# Nanobody substitutions at a helix and strand surface of a bacterial helix-turn-helix protein

A tryptophan, the only one in the target sequence, sits on a short strand within the binding site, which also takes in two helical segments and adjoining loops. The target is a bacterial helix-turn-helix domain-containing protein, or possibly one domain of it, and the binder is a 119-residue nanobody (VHH).

Target sequence: MTTLKVGIADPEEMKARTMRIARGEEKAKAGDPKVWFASTESFARILSAPNREMLRIIAEQAPDSLDELAALTDRAKSNLSRTLKTMTGYGLIRMERDGRKLAPKLIHDRVVLELALNGRRQPSRRKETDHE

Starting nanobody: QVQLVESGGGLVQAGGSLRLSCTASGRIFLNYAVAWFRQAPGKEREFLATVVLGFGSTYYMDSVKGRFTISRDKGKNTVYLQMDSLKPEDTAVYYCTAAHLSAGRFEYWGQGTQVTVSS

Computed backbone of the complex, before any changes:
């Protein structure tokens, strides 16, 4: 079983992270999210109920083409193609070619979203001094 | 594995423009930052600009803000650096580089392309 840990990063957090990478000041840590989404809305759109059902079908029925996936999901090929391209870009699936056919494959069994409810603030900074 | 190839460098007169291209030969996913650096003779490598692919966000150092523009081609694995109002001090080897956002450093580097701005 492989799990993809994801997070949400607002534009200022992403800017700060990118600048630390550019300065050589960022260090990858075990347990950090491997993938970031710009918003919870974009995360939810990609992992919507219809899209999660599609992923389940991919895992259980192993369709060998976009045509077969479209038939199994009762979804338009153009919609599926766009969704699969986006999911590939986030590393959720990969596309494998077998002759003239291109088939989607899952990379991970599980996604865990880590979301800090206190925004960018340090929790310990507030717990001791006051409530303000 | 990702390989990056820069192109578009050359000789240009001060005040002129050049457009650099960076083409990736591997997969660059939406959670990558692609950046441009430059290095003039005897100087340290200097970060210039970056684009975060999945976010579309761009960031520029003050030294090039307003003169340089980083962009990407939607249909291709290519990132561009449009350089306008070039000055002799912009003369350097320009490097394209990429990092996954979870990484601690830019891991993939092109071999560089020379830009020479004559006065």
């Amino acid at each position: 079983m492989t799990t993809l840990k994801v997070g949400i990063a607002d534009p200022e957090e992403m800017k700060a992270r990118t600048m630390r990478i550019a300065r050589g000041e960022e260090k990858a840590k075990a347990g950090d999210p491997k993938v970031w989404f710009a918003s919870t809305e974009s995360f939810a759109r990609i992992l919507s109920a219809p899209n999660r059902e599609m992923l389940r079908i991919i895992a259980e029925q192993a369709p060998d083409s976009l045509d077969e996936l479209a038939a199994l999901t009762d979804r338009a090929k153009s919609n599926l193609s766009r969704t699969l391209k986006t999911m590939t870009g986030y590393g959720l699936i990969r596309m494998e070619r077998d002759g003239r056919k291109l088939a989607p494959k899952l990379i991970h069994d599980r996604v865990v979203l880590e979301l800090a409810l206190n925004g960018r603030r340090q929790p310990s900074r507030r717990k001791e001094t006051d409530h303000e | 594995q990702v390989q990056l190839v820069e192109s578009g460098g050359g000789l240009v007169q001060a005040g002129g423009s050049l457009r650099l291209s960076c083409t990736a030969s591997g997969r660059i996913f939406l959670n990558y930052a692609v950046a441009w650096f430059r290095q003039a003779p005897g100087k340290e490598r200097e970060f210039l600009a970056t684009v975060v692919l999945g976010f579309g966000s761009t960031y520029y150092m003050d030294s090039v803000k307003g003169r340089f523009t980083i962009s990407r081609d939607k249909g291709k694995n290519t990132v561009y650096l449009q350089m306008d109002s070039l000055k002799p001090e912009d003369t350097a080897v320009y490097y394209c580089t990429a990092a996954h956002l979870s990484a601690g450093r830019f891991e993939y580097w092109g071999q560089g392309t020379q830009v020479t701005v004559s006065s």

All structures here are computational predictions, and every outcome is calculated from the modelled interface rather than measured. Residues are numbered sequentially along each chain, not by an antibody scheme. Each mutant is made from the best design so far, called the template, and compared with it.

## CDR3 and CDR2 at the target's helix and strand

Swap in A103P, in CDR3, and the nanobody ends up a weaker predicted binder. The original alanine only grazes target I21 and E26, and the proline mutant cannot be placed on the target with confidence. With so little direct contact to lose, the cost may lie in loop shape, since proline restricts the backbone and removes its amide hydrogen. The starting design remains the template.

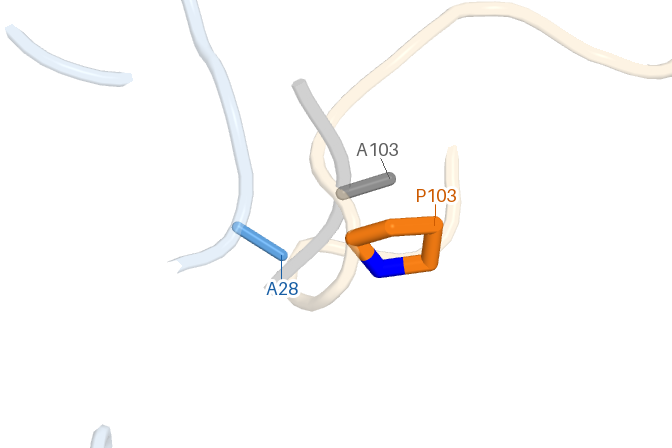
A103P near target A28, with the old side chain in gray, the new one in orange and the target in blue. In every panel, a dashed line is a polar contact in that particular model; a bond that most other predictions lack is treated as absent in the text.

For F55V, in CDR2, the computed effect on binding is unfavorable. The phenylalanine lies against target M14, W36, F37 and A38, a largely nonpolar patch spanning helix and strand. The valine mutant yields no reliable model of the complex. Valine is also hydrophobic, but it is probably too short to cover the surface that the ring reaches.

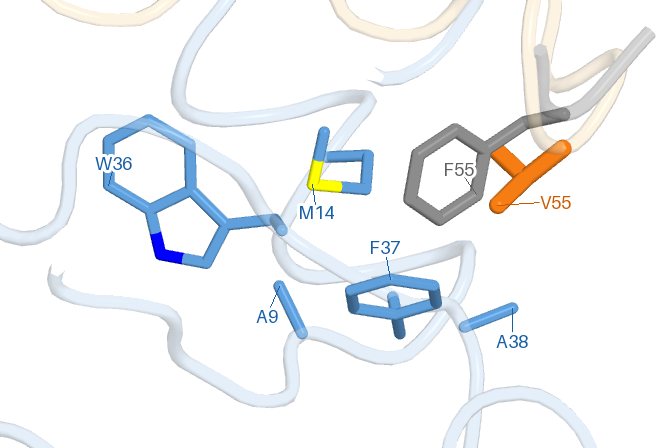
F55V with target A9, M14, W36, F37 and A38.

## CDR1 beside target Y90 and CDR2 beside target W36

The predicted affinity of the L30Y mutant, set against the template, comes out ahead. In CDR1, the leucine rests against target G89 and Y90 and shares a backbone-to-backbone hydrogen bond with G89. Tyrosine loses that bond but still touches both residues and extends to target T86, while binder F55 gains contact with target P11. Broader coverage of the helix bearing Y90 may outweigh the lost bond. L30Y is carried forward.

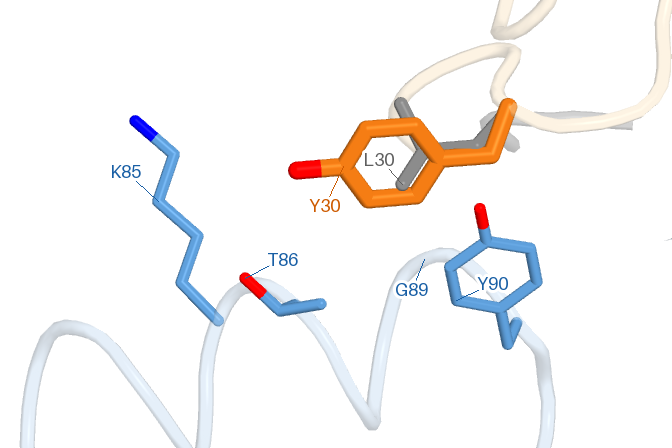
L30Y with target K85, T86, G89 and Y90.

Against the target, F55S makes for a far worse binder in the prediction. The template's ring meets target P11, M14, W36, F37 and A38, whereas the serine mutant has no dependable bound arrangement. A small hydroxyl side chain offers neither the reach nor the nonpolar surface that this patch appears to need, and phenylalanine stays.

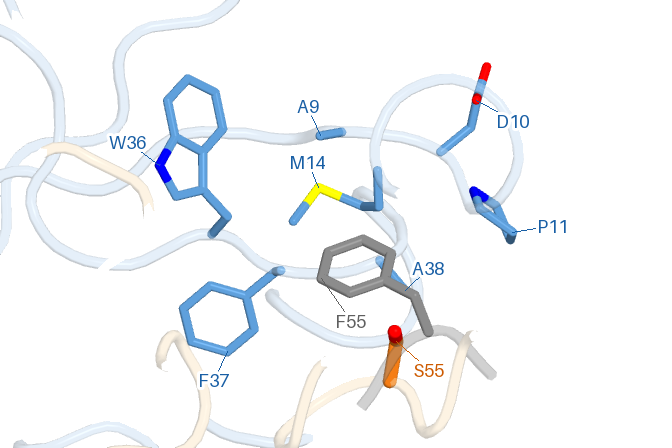
F55S with target residues including P11, M14, W36, F37 and A38.

Adding Y30I to the template is expected to make binding tighter. Isoleucine keeps the contacts with target T86 and Y90 and gives up the one with G89. Elsewhere, binder F55 reaches target A9 and binder Y59 gains a hydrogen bond to the backbone of target K15. Binder A33 loses contact with target T18, as does binder V52 with target M14 and T18.

Both replacements for the original leucine reach T86, which may be part of their advantage. The contacts do not clearly explain why isoleucine surpasses tyrosine, though its compact, branched shape may let the nanobody settle differently. The I30 mutant becomes the template.

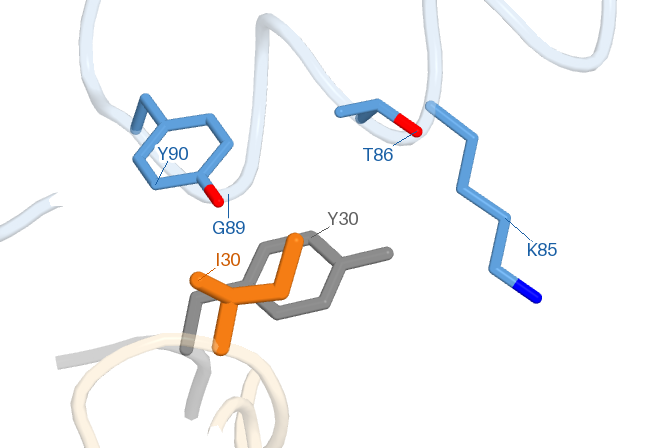
Y30I with target K85, T86, G89 and Y90.

## The target's P11–A22 helix and its flanking loops

Swap in G104F, in CDR3, and the mutant is predicted to bind much like the template. The glycine lies at the fringe of target R20, I21, G24, E25 and E26, while phenylalanine leans on target E26, K27 and A28. Binder A33, V52 and F55 gain contacts along the helix, but the hydrogen bond from binder Y59 to target K15 disappears. A ring beside charged residues may earn little from burial, or the gains and losses may cancel. The substitution is not retained.

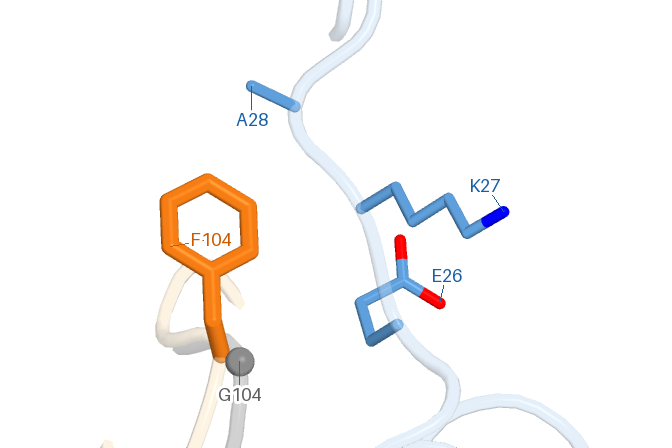
G104F with target E26, K27 and A28.

For F55W, the modelled effect on binding is roughly neutral. Tryptophan preserves the phenylalanine's contacts with target M14, W36, F37 and A38, adds P11, and forms a hydrogen bond to the backbone of A9. Binder L101 trades target W36 for M14, and binder V52 picks up target T18. The patch seems to accept a larger aromatic ring, but the new bond brings no net predicted gain, so the template keeps F55.

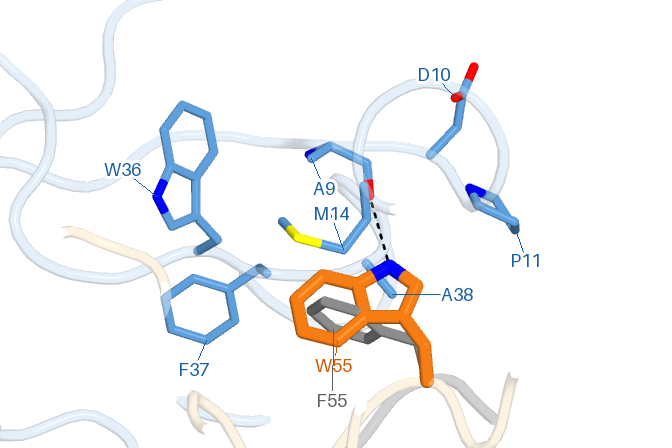
F55W with target residues including A9, P11, M14, W36 and F37.

The computed affinity of the A33Q mutant comes out behind that of the template. This CDR1 alanine only brushes target T18, and glutamine makes similarly faint contact with T18 and I21. Binder L101 gains target M14, and the backbone of binder A103 gains a hydrogen bond to target R17. However, binder F55 loses target M14 and binder Y59 loses its bond to target K15. The longer polar side chain may disturb the fit along the helix without finding a partner of its own.

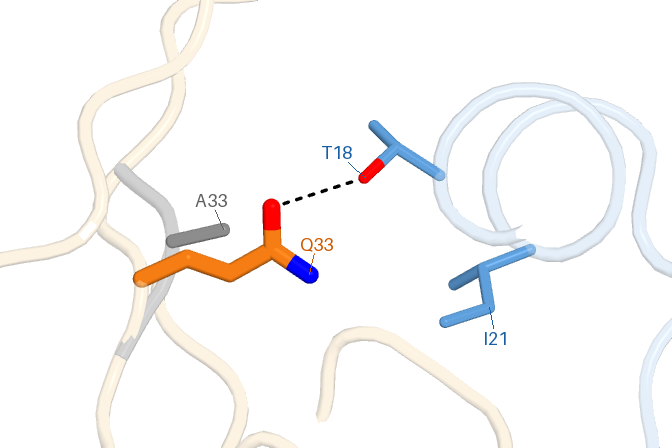
A33Q with target T18 and I21.

## Polar contacts along the strand and helix

Against the target, N31S makes for a much worse predicted binder. The CDR1 asparagine sits against target V35 and W36, and its side chain forms a hydrogen bond to the W36 backbone. With serine, the prediction finds no convincing binding mode. Serine can also form hydrogen bonds, but it is shorter and probably cannot bridge the same gap to the strand.

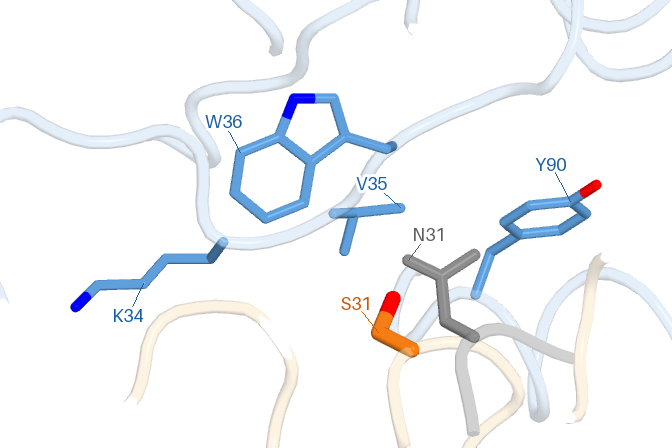
N31S with target K34, V35, W36 and Y90.

Adding Y59F, in CDR2, is expected to leave binding about the same. The tyrosine forms hydrogen bonds to the backbone of target P11 and K15 and lies along M14 and K15. Phenylalanine lacks the hydroxyl for those bonds, and its ring rests on target K15 and M19. Binder V52 and L101 gain contact with target M14, and binder S102 with target W36. Added packing plausibly offsets the missing bonds. The template retains tyrosine.

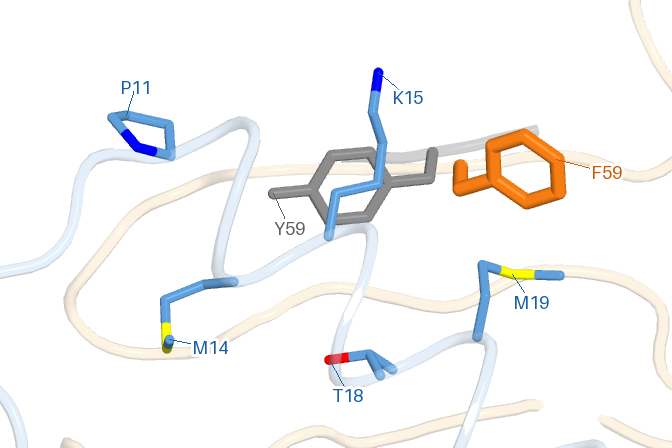
Y59F with target P11, M14, K15, T18 and M19.

Swap in R105E, in CDR3, and modelled binding ends up close to the template's. Arginine makes only glancing contact with target I21 and G24, and glutamate with I21 alone. Binder A33 and V52 gain helix contacts, and binder S57 forms a hydrogen bond to the backbone of target P11. In exchange, binder F55 loses target A9 and binder Y59 loses its bond to target K15. Tolerance of a charge reversal suggests that position 105 is peripheral, and the template is unchanged.

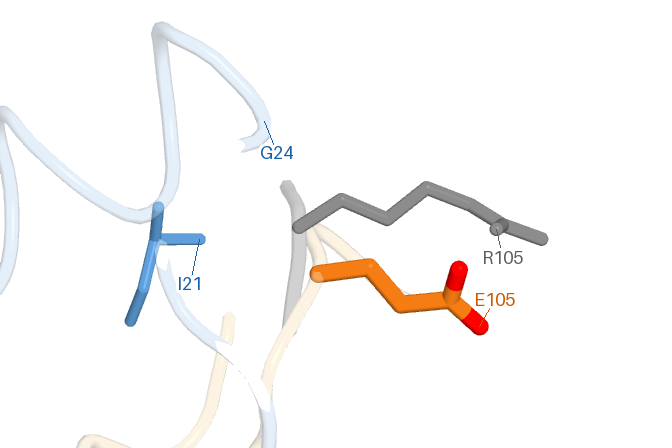
R105E with target I21 and G24.

## The CDR loops around target K34–A38

For N31G, the predicted effect on binding is strongly unfavorable. Glycine removes the side chain that touches target V35 and W36 and bonds to the W36 backbone, and no trustworthy complex emerges. Extra loop flexibility could contribute, but the similar result with serine points to loss of the asparagine's interactions as the shared cause.

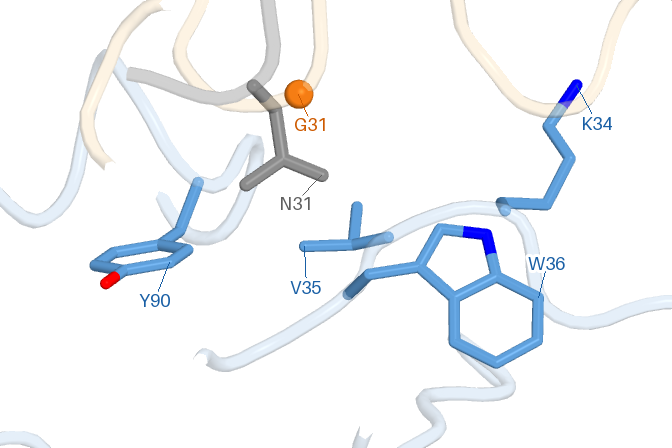
N31G with target K34, V35, W36 and Y90.

Set against the template, the computed affinity of the S102G mutant comes out behind. The CDR3 serine nestles against target K34, whereas glycine only skims target R17, A28, P33 and K34. New contacts from binder V52 to target M14 and T18, and from binder L101 to target M14, do not make up the difference. The loss may reflect weaker contact with K34, a more mobile CDR3, or both.

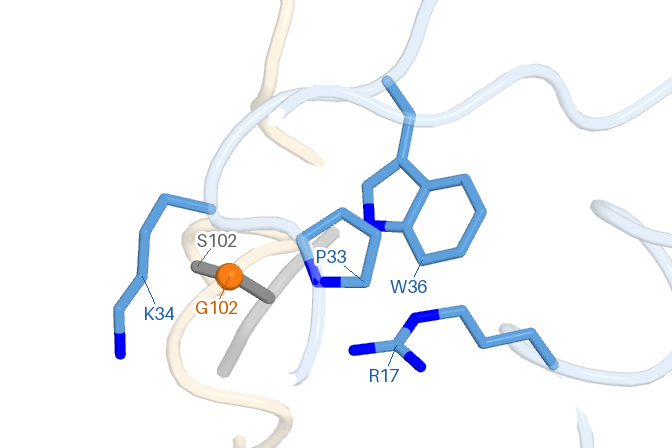
S102G with target R17, P33, K34 and W36.

Against the target, F55Q is predicted to make a far poorer binder. The template's phenylalanine covers target A9, M14, W36, F37 and A38, while the glutamine mutant cannot be positioned reliably. Glutamine has more reach than valine or serine, so length alone seems insufficient. Its flexible chain and polar amide are probably a poor substitute for a flat, nonpolar ring.

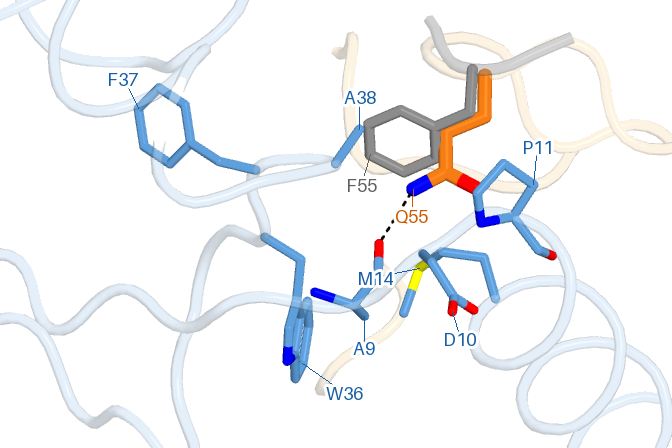
F55Q with target residues including A9, M14, W36, F37 and A38.

Adding N31M to the template is expected to make binding much weaker. Methionine still touches target V35 and W36 and also reaches Y90, but the hydrogen bond to the W36 backbone is gone. Binder F29 gains target T88 and binder S102 gains target W36, while binder I30 loses target T86 and binder F55 loses target A9. Because contact with the strand survives, this mutant suggests that packing cannot replace the asparagine's hydrogen bond, although methionine's bulk may also displace its neighbours.

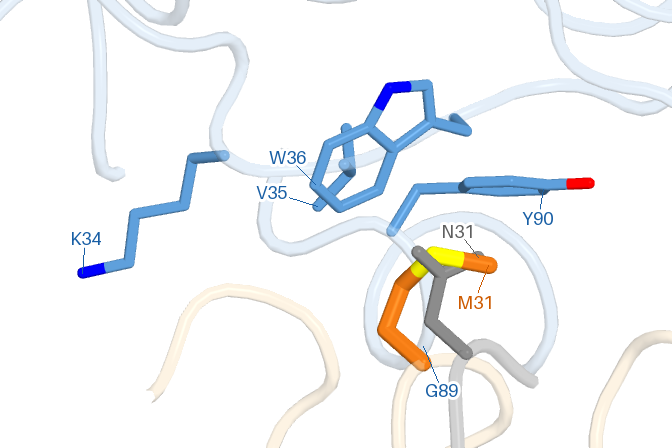
N31M with target K34, V35, W36, G89 and Y90.

## The interface as a whole

The best design differs from the start only by L30I, reached by way of tyrosine. Its predicted binding is far better than that of the starting nanobody, and its interface is modelled with moderate confidence.

Best design: QVQLVESGGGLVQAGGSLRLSCTASGRIFINYAVAWFRQAPGKEREFLATVVLGFGSTYYMDSVKGRFTISRDKGKNTVYLQMDSLKPEDTAVYYCTAAHLSAGRFEYWGQGTQVTVSS

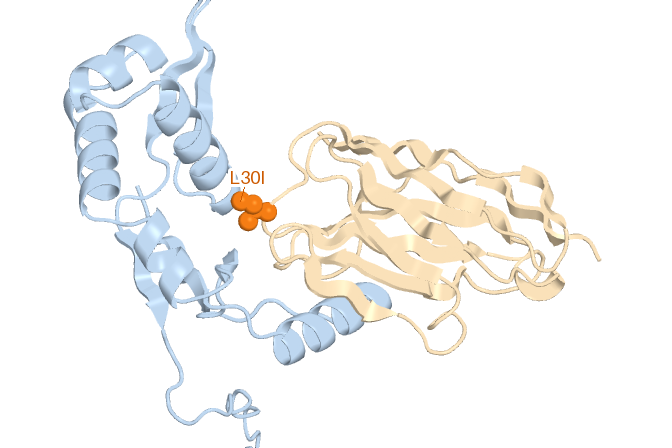
The whole final complex, with the target in pale blue, the binder in pale orange and the side chain changed by L30I as orange spheres.

The predictions favor a binder that engages the region around target W36 through both polar and aromatic contacts. At binder position 31 they favor asparagine, whose amide bonds to the W36 backbone, and serine, glycine and methionine are all strongly disfavored. At position 55 they favor phenylalanine or tryptophan over the patch formed by target M14, W36, F37 and A38, and they argue against valine and especially serine or glutamine. At position 30, facing target T86 and Y90, isoleucine is preferred to tyrosine, and tyrosine to leucine.

Along the target's P11–A22 helix, binder position 59 accepts either tyrosine or phenylalanine. Binder F37, F47, T50, L101 and F106 also contact this helix in the model, but their preferences are untested. At the margins, a ring at binder position 104 or a reversed charge at 105 brings no predicted benefit. The predictions favor keeping binder A33, S102 and A103, and avoiding glutamine, glycine and proline, respectively, at those positions.